The target is an acylphosphatase from a Dothideomycetes fungus, possibly just one domain of the protein. Our nanobody sits on a largely helical patch of acidic residues, histidines, a leucine and a lysine, bordered by strands and a loop. All structures and binding effects here are computed predictions rather than measurements.

Target sequence: MTSKRISYTVKGEVQGVSFRYYTCKEARKVGVTGFVTNASDGTVQGEAQGDENAIEDFLHYLHKGPSAASVTGVEQSDMATKADENGFSQK

Starting nanobody, numbered sequentially along the chain: QVQLVESGGGLVQAGGSLRLSCAASGIPIPRFVIAWYRQDPGKQRALVARIRRGGRLYYDDSVKGRFTISRDNAKNTVHLQMNSLKPEDTAVYYCNAFRSKRSGFYWGQGTQVTVSS

Predicted starting complex, target first:
């Protein structure tokens, strides 16, 4: 099993639309661990770890977002994996 | 100029079949994740089926065994064969193309499917 970890930034009208709640729900469904948070610049940011297919499914969701959101872009960067991480949290 | 054009929607009686097509221009379908979503009135677009670049398939439980997603690389088209249709399958169906690298994310215009009882 080859795990991959990314940091991500979701741009657009993405705060105040339950983005973090639905992101956690999707992360658990597709099998990624990590976290999601609202940043002071108005973006949604976080980290996600899982196999390549799970990360791709997760990124697919981030580009869509919940119906109240208006996502204009998602940026990602590879980063080092973390051992023994469980779950996906809002921070 | 990426364009996804859905076709094949319409009115059908319960138990019937429809075949949706999503024809792409400006992108090579085999290099994208292609998905069909549907949107009931007043609800979010919900994932129905997905075909990944390597051909791995996903189906929502509500359509598993009744719907088949397939790809025609020569025509740069993805199909959704919908059998044993039920009134609850009534929705606007949207084609979506996604590639995480280089941030490709595209929707078609949608095609209406109406299943009468």
């Amino acid at each position: 099993m080859t795990s991959k970890r990314i940091s991500y930034t979701v741009k657009g009208e993405v705060q105040g639309v339950s983005f973090r709640y639905y992101t956690c729900k999707e992360a658990r469904k597709v099998g990624v661990t990590g976290f999601v948070t609202n940043a002071s610049d108005g973006t949604v940011q976080g980290e996600a770890q899982g196999d390549e297919n799970a990360i791709e499914d997760f990124l697919h969701y981030l580009h869509k977002g919940p119906s109240a959101a208006s996502v204009t872009g998602v940026e990602q960067s590879d980063m080092a994996t973390k051992a023994d991480e469980n779950g996906f949290s809002q921070k | 100029q990426v364009q996804l054009v859905e076709s094949g929607g319409g009115l059908v009686q319960a138990g019937g079949s429809l075949r949706l097509s999503c024809a792409a221009s400006g992108i090579p379908i085999p290099r994208f994740v292609i998905a069909w979503y549907r949107q009931d009135p007043g609800k979010q677009r919900a994932l129905v089926a997905r075909i990944r670049r390597g051909g791995r398939l996903y189906y929502d439980d509500s359509v598993k065994g009744r719907f088949t997603i397939s790809r025609d690389n020569a025509k740069n088209t993805v199909h959704l064969q919908m059998n044993s249709l039920k009134p609850e399958d009534t929705a606007v169906y949207y084609c979506n193309a996604f590639r995480s690298k280089r941030s490709g994310f595209y929707w078609g215009q949608g095609t209406q499917v109406t299943v009468s009882s």

Initially, the binder's CDR3 lays Phe98 against target Glu56, Leu59, His60 and His63, and Phe105 against His60, His63 and Lys64. From CDR2, Arg50 and Arg52 form salt bridges with target Asp57, and Arg53 with Glu56. Each candidate is compared with the parent sequence, the best design so far. Swaps are always in the binder.

Val33→Ile/Phe98→Leu scores far below the parent sequence. Val33, in CDR1, rests on target Glu56, which Phe98 also covers, and the variant has no reliable pose. Losing the ring is a plausible cause, though the swaps cannot be separated.

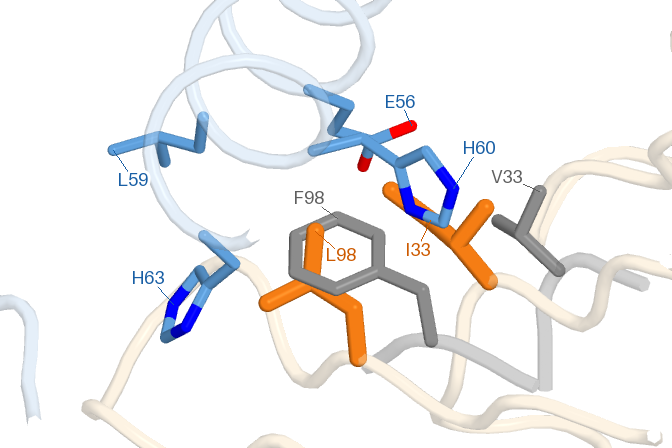
Val33→Ile/Phe98→Leu, with old side chains gray, new ones orange, and target Glu56, Leu59, His60 and His63 blue. The close-ups each come from a single predicted structure, whose polar contacts are dashed; the description keeps to bonds found in a majority of the models.

With Phe98→Leu/Phe105→Leu, the modelled interface deteriorates sharply. Both rings over the target histidines are gone, and the binder cannot be placed confidently. Leucine is still hydrophobic, so size or flatness probably matters here.

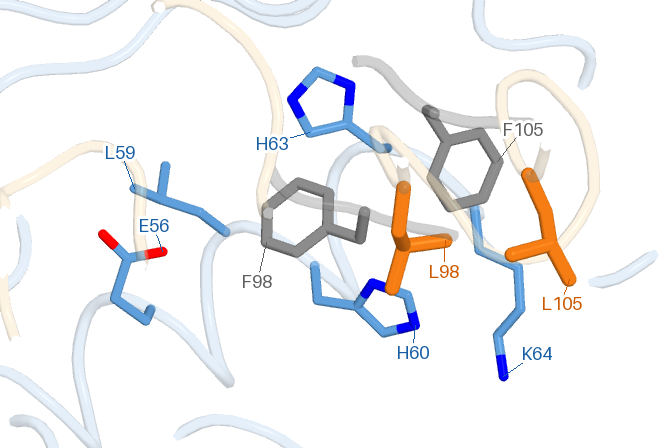
Phe98→Leu/Phe105→Leu with target Glu56, Leu59, His60, His63 and Lys64.

Ser103→His/Phe105→Tyr ranks lower. Tyrosine keeps the packing on target His60, His63 and Lys64, while the new CDR3 histidine grazes Glu75 as well as Val74. Binder Arg52 even gains contact with target Asn53, so the contacts do not explain the decline.

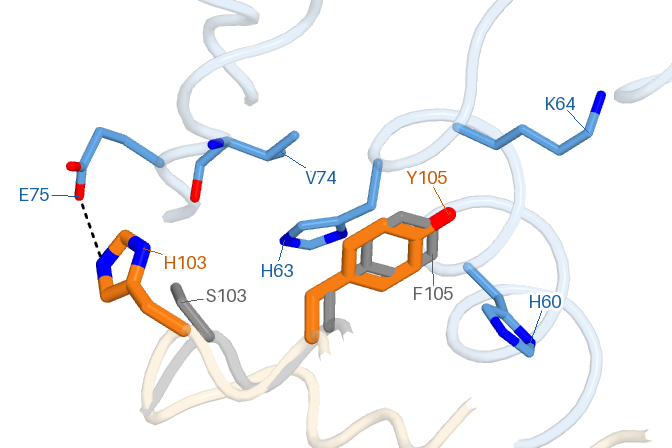
Ser103→His/Phe105→Tyr beside target His60, His63, Lys64, Val74 and Glu75.

The calculation strongly disfavors Arg50→Ala/Arg56→Tyr. Alanine gives up the salt bridge to target Asp57, and tyrosine loses Arg56's light touch on target Asn53. Neither new CDR2 residue makes a lasting contact, and the missing charge pair is likely the greater cost.

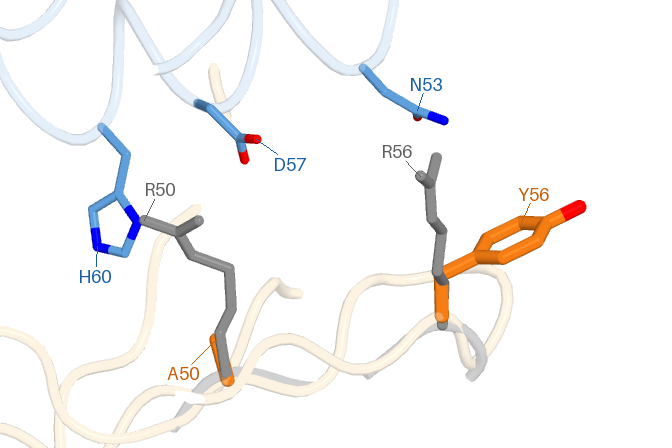
Arg50→Ala/Arg56→Tyr with target Asn53, Asp57 and His60.

Ser100→Asp/Phe105→Glu ranks far lower, with no dependable pose. Ser100, in CDR3, skims target Glu56, Leu59 and Gln76, so an aspartate there may be repelled by Glu56. Glutamate at 105 could in principle pair with target Lys64, but offers no ring to cover the histidines.

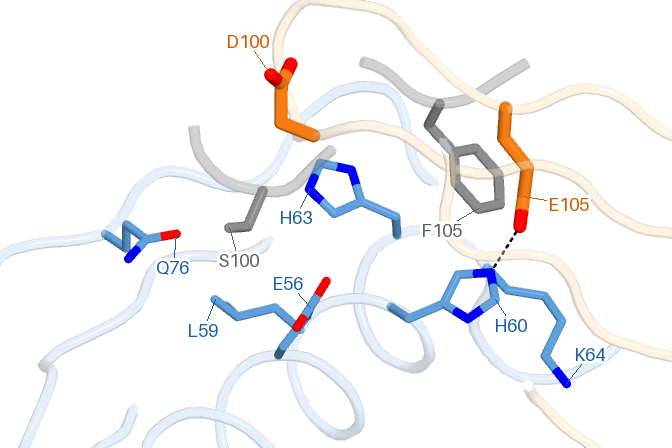
Ser100→Asp/Phe105→Glu with target Glu56, Leu59, His60, His63, Lys64 and Gln76.

Arg50→Ser/Phe98→Ile also scores far below the parent sequence, and its placement is uncertain. Serine cannot form the salt bridge to target Asp57, and branched isoleucine is probably a poor substitute for a flat ring against the helix.

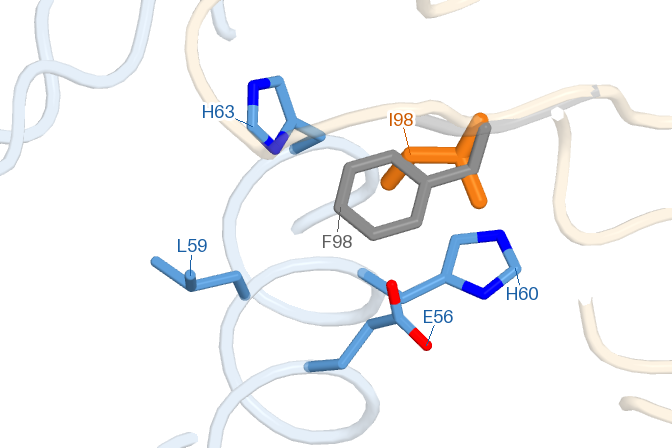
Phe98→Ile, overlaid on the parent's pose, with target Glu56, Leu59, His60 and His63.

For Arg50→Ser/Asn96→Ser, the modelled interface deteriorates badly and no clear pose emerges. In the parent, Arg50 pairs with target Asp57 and Asn96 hydrogen-bonds to target His60. Both interface phenylalanines remain, suggesting that they need this polar support.

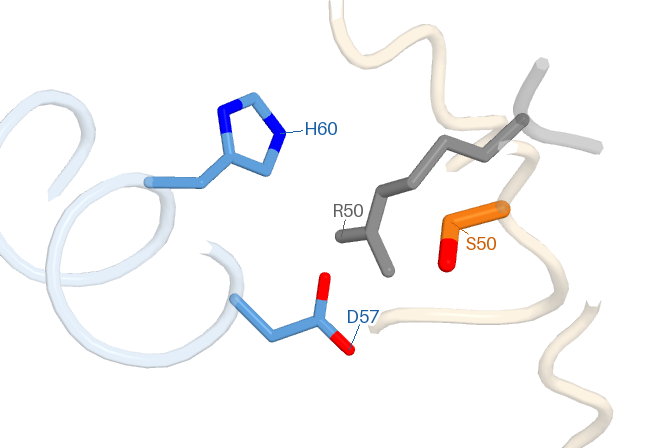
Arg50→Ser with target Asp57 and His60.

Arg53→Lys/Phe105→Val is heavily disfavored. Lysine retains the charge that paired with target Glu56, whereas valine is much smaller than the ring spanning target His60, His63 and Lys64. That makes valine the likelier culprit, although there is no trustworthy pose to inspect.

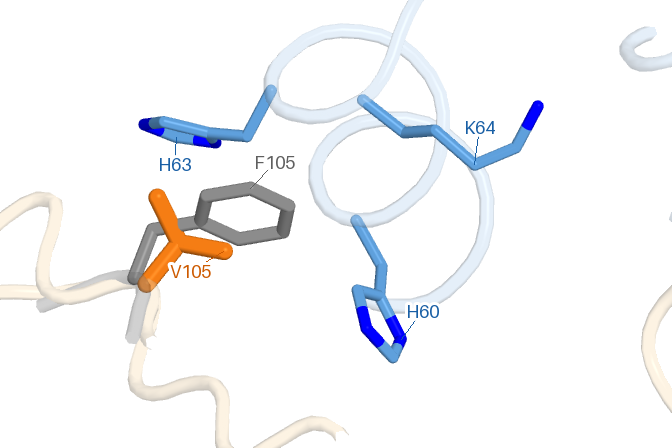
Phe105→Val with target His60, His63 and Lys64.

Arg50→Lys/Phe98→Ser ranks much lower and leaves the docking unresolved. A positive charge is still available for target Asp57, but lysine lacks arginine's hydrogen-bonding geometry, and serine presumably leaves target Leu59 and the histidines uncovered.

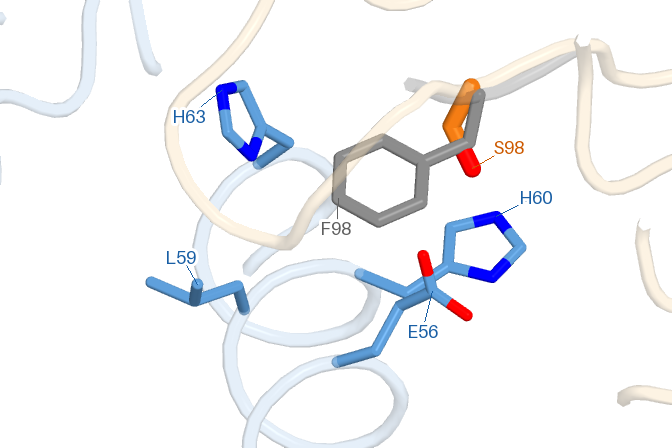
Phe98→Ser, overlaid on the parent's pose, with target Glu56, Leu59, His60 and His63.

With Ser100→Ala/Gly104→Leu, the modelled interface improves. Where serine only skimmed the surface, alanine settles against target Leu59, a sensible partner for a methyl group. Binder Ser103 also gains hydrogen bonds to target His63 and the Val74 backbone. Position 104 makes no stable contact before or after, though replacing glycine may stiffen the loop. Both swaps enter the parent sequence.

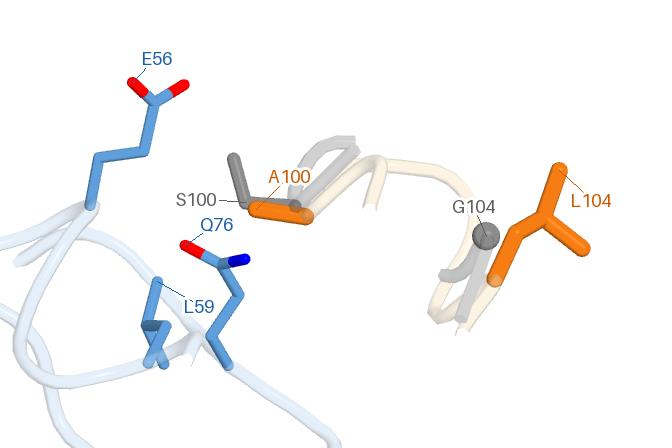
Ser100→Ala/Gly104→Leu with target Glu56, Leu59 and Gln76.

Phe32→Tyr/Val33→Leu scores below this new parent. Position 32 stays off the target, while Leu33 reaches target His60 as well as Glu56. Binder Tyr37 and Arg52 gain contacts too, but Ala100 leaves target Leu59 and Arg50 loses a hydrogen bond to His60, which may outweigh those gains.

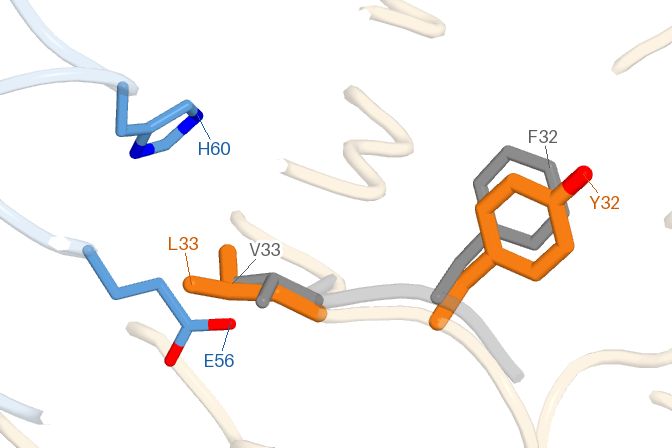
Phe32→Tyr/Val33→Leu with target Glu56 and His60.

Val33→Ile/Ala35→Val likewise ranks lower. Ile33 stays on target Glu56, and Val35 turns a glancing contact with His60 into real packing. Despite gains elsewhere, binder Arg50, Ala100 and Ser103 lose interactions with target His60, Leu59 and His63, respectively. Extra bulk in CDR1 may shift how the binder sits.

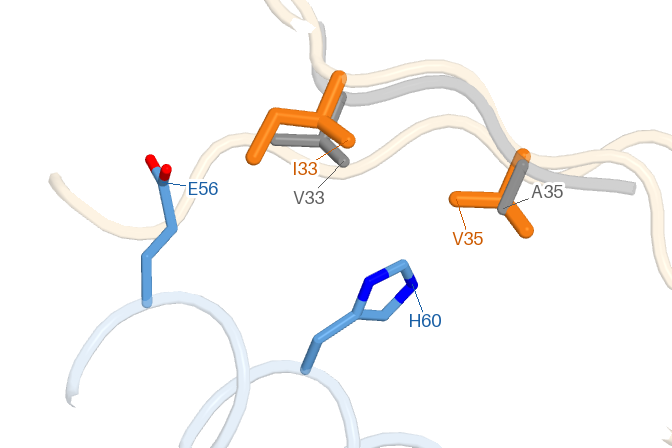
Val33→Ile/Ala35→Val beside target Glu56 and His60.

Tyr58→Pro/Phe98→Tyr is strongly disfavored by the calculation. Tyr98 preserves the ring's packing and adds a hydrogen bond to the target His60 backbone, while position 58 trades a faint contact with target Lys29 for one with Asp57. These contacts do not account for the drop; proline may distort CDR2, or the hydroxyl may be costly to bury.

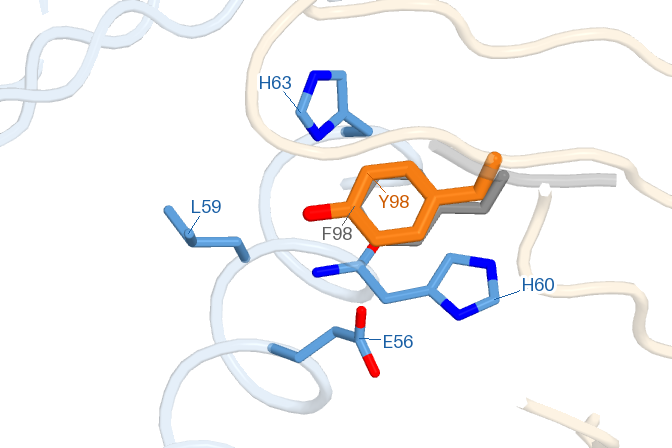
Phe98→Tyr with target Glu56, Leu59, His60 and His63.

Phe98→Met/Ser103→Tyr scores far below the parent sequence, without a convincing pose. Flexible methionine replaces the central ring, and tyrosine is probably too large to reproduce serine's hydrogen bonds to target His63 and Val74.

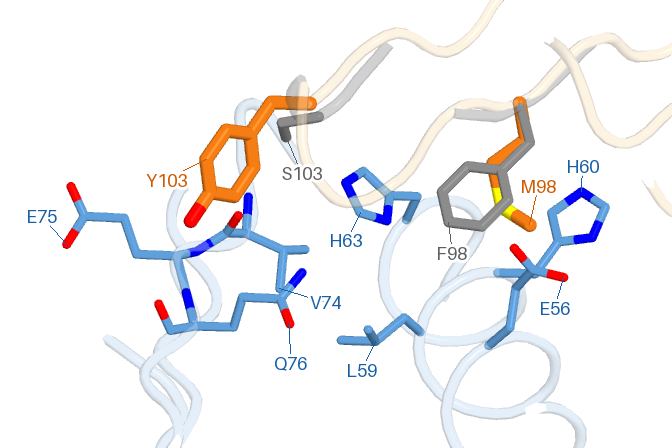
Phe98→Met/Ser103→Tyr, overlaid on the parent's pose, with target residues including Leu59, His60, His63 and Val74.

Under Phe98→Leu/Ala100→Gly, the modelled interface deteriorates severely and the pose becomes unreliable. Both swaps trim side chains that lie against target Leu59, and glycine may also loosen CDR3.

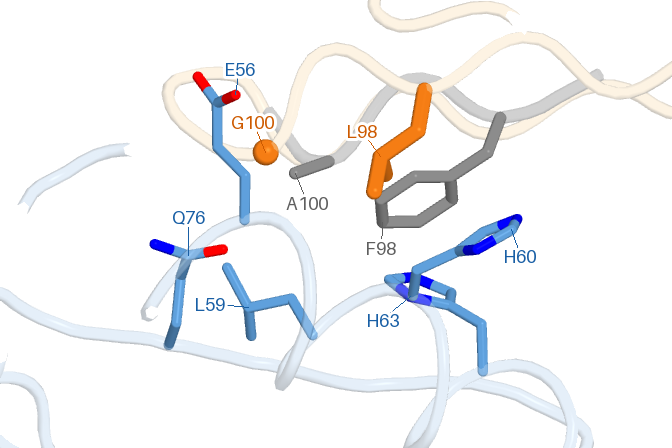
Phe98→Leu/Ala100→Gly with target Glu56, Leu59, His60, His63 and Gln76.

The calculation favors Arg56→Glu/Lys101→Arg. The binder's new glutamate hydrogen-bonds to target Asn53, which arginine only brushed, while position 101 loses its slight contact with target Gln76. Binder Arg52 gains a salt bridge to target Glu56, and Trp107 meets target Lys64. These gains apparently offset the loss of Ala100's packing on Leu59 and of the hydrogen bonds from Arg50 and Ser103 to the target histidines. Both swaps are carried forward.

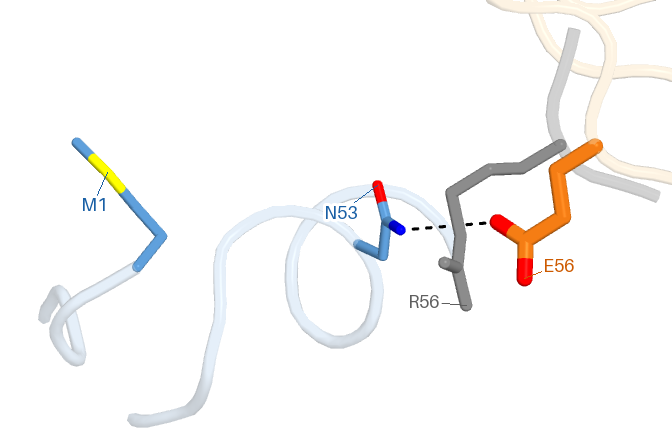
Arg56→Glu with target Met1 and Asn53.

Val33→Leu/Arg102→Leu ranks higher and becomes the parent sequence. Leu33 keeps valine's contact with target Glu56, position 102 remains without a stable contact, and framework Tyr37 gains packing on target His60. Leu33 appeared earlier in a lower-ranked candidate, so the difference may lie in its companion swap or the changed parent.

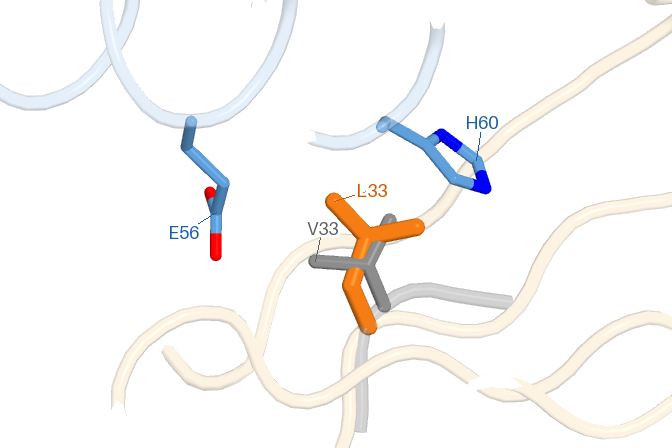
Val33→Leu with target Glu56 and His60.

That candidate is the best overall and scores far above the start, with a confidently predicted interface. It carries Val33→Leu/Arg56→Glu/Ser100→Ala/Lys101→Arg/Arg102→Leu/Gly104→Leu.

Final sequence: QVQLVESGGGLVQAGGSLRLSCAASGIPIPRFLIAWYRQDPGKQRALVARIRRGGELYYDDSVKGRFTISRDNAKNTVHLQMNSLKPEDTAVYYCNAFRARLSLFYWGQGTQVTVSS

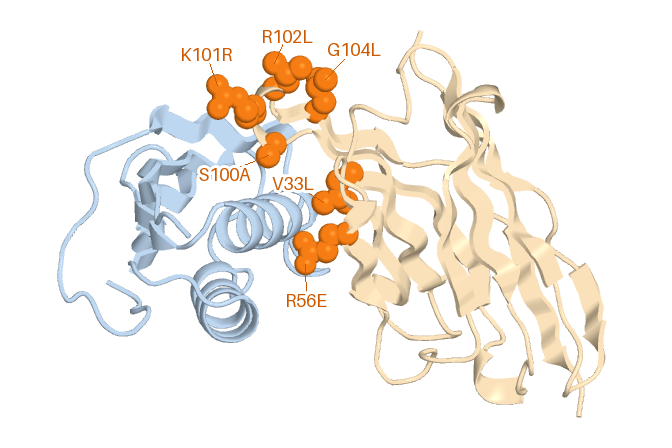
The final complex, with the target pale blue, the binder pale orange and side chains that differ from the start as orange spheres.

For this target, the predictions favor an aromatic center with polar support. Binder Phe98 and Phe105 cover target Leu59, His60, His63 and Lys64, helped by framework Tyr37 and Trp107. Arginines at 50 and 52 complement the target's acidic Glu56 and Asp57, while binder Asn96 and Gln44 hydrogen-bond to target His60 and Ser67. Small residues seem to suit 100 and 103: in the final model, the Ala100 backbone bonds to target Gln76, and Ser103 to the Val74 backbone.

The predictions disfavor candidates that replace either phenylalanine, remove Arg50, or put an acid at 100 or a bulky residue at 103. Because swaps always come in pairs, these individual preferences remain inferences. The favored candidates all leave the rings and Arg50 intact and adjust the residues around them.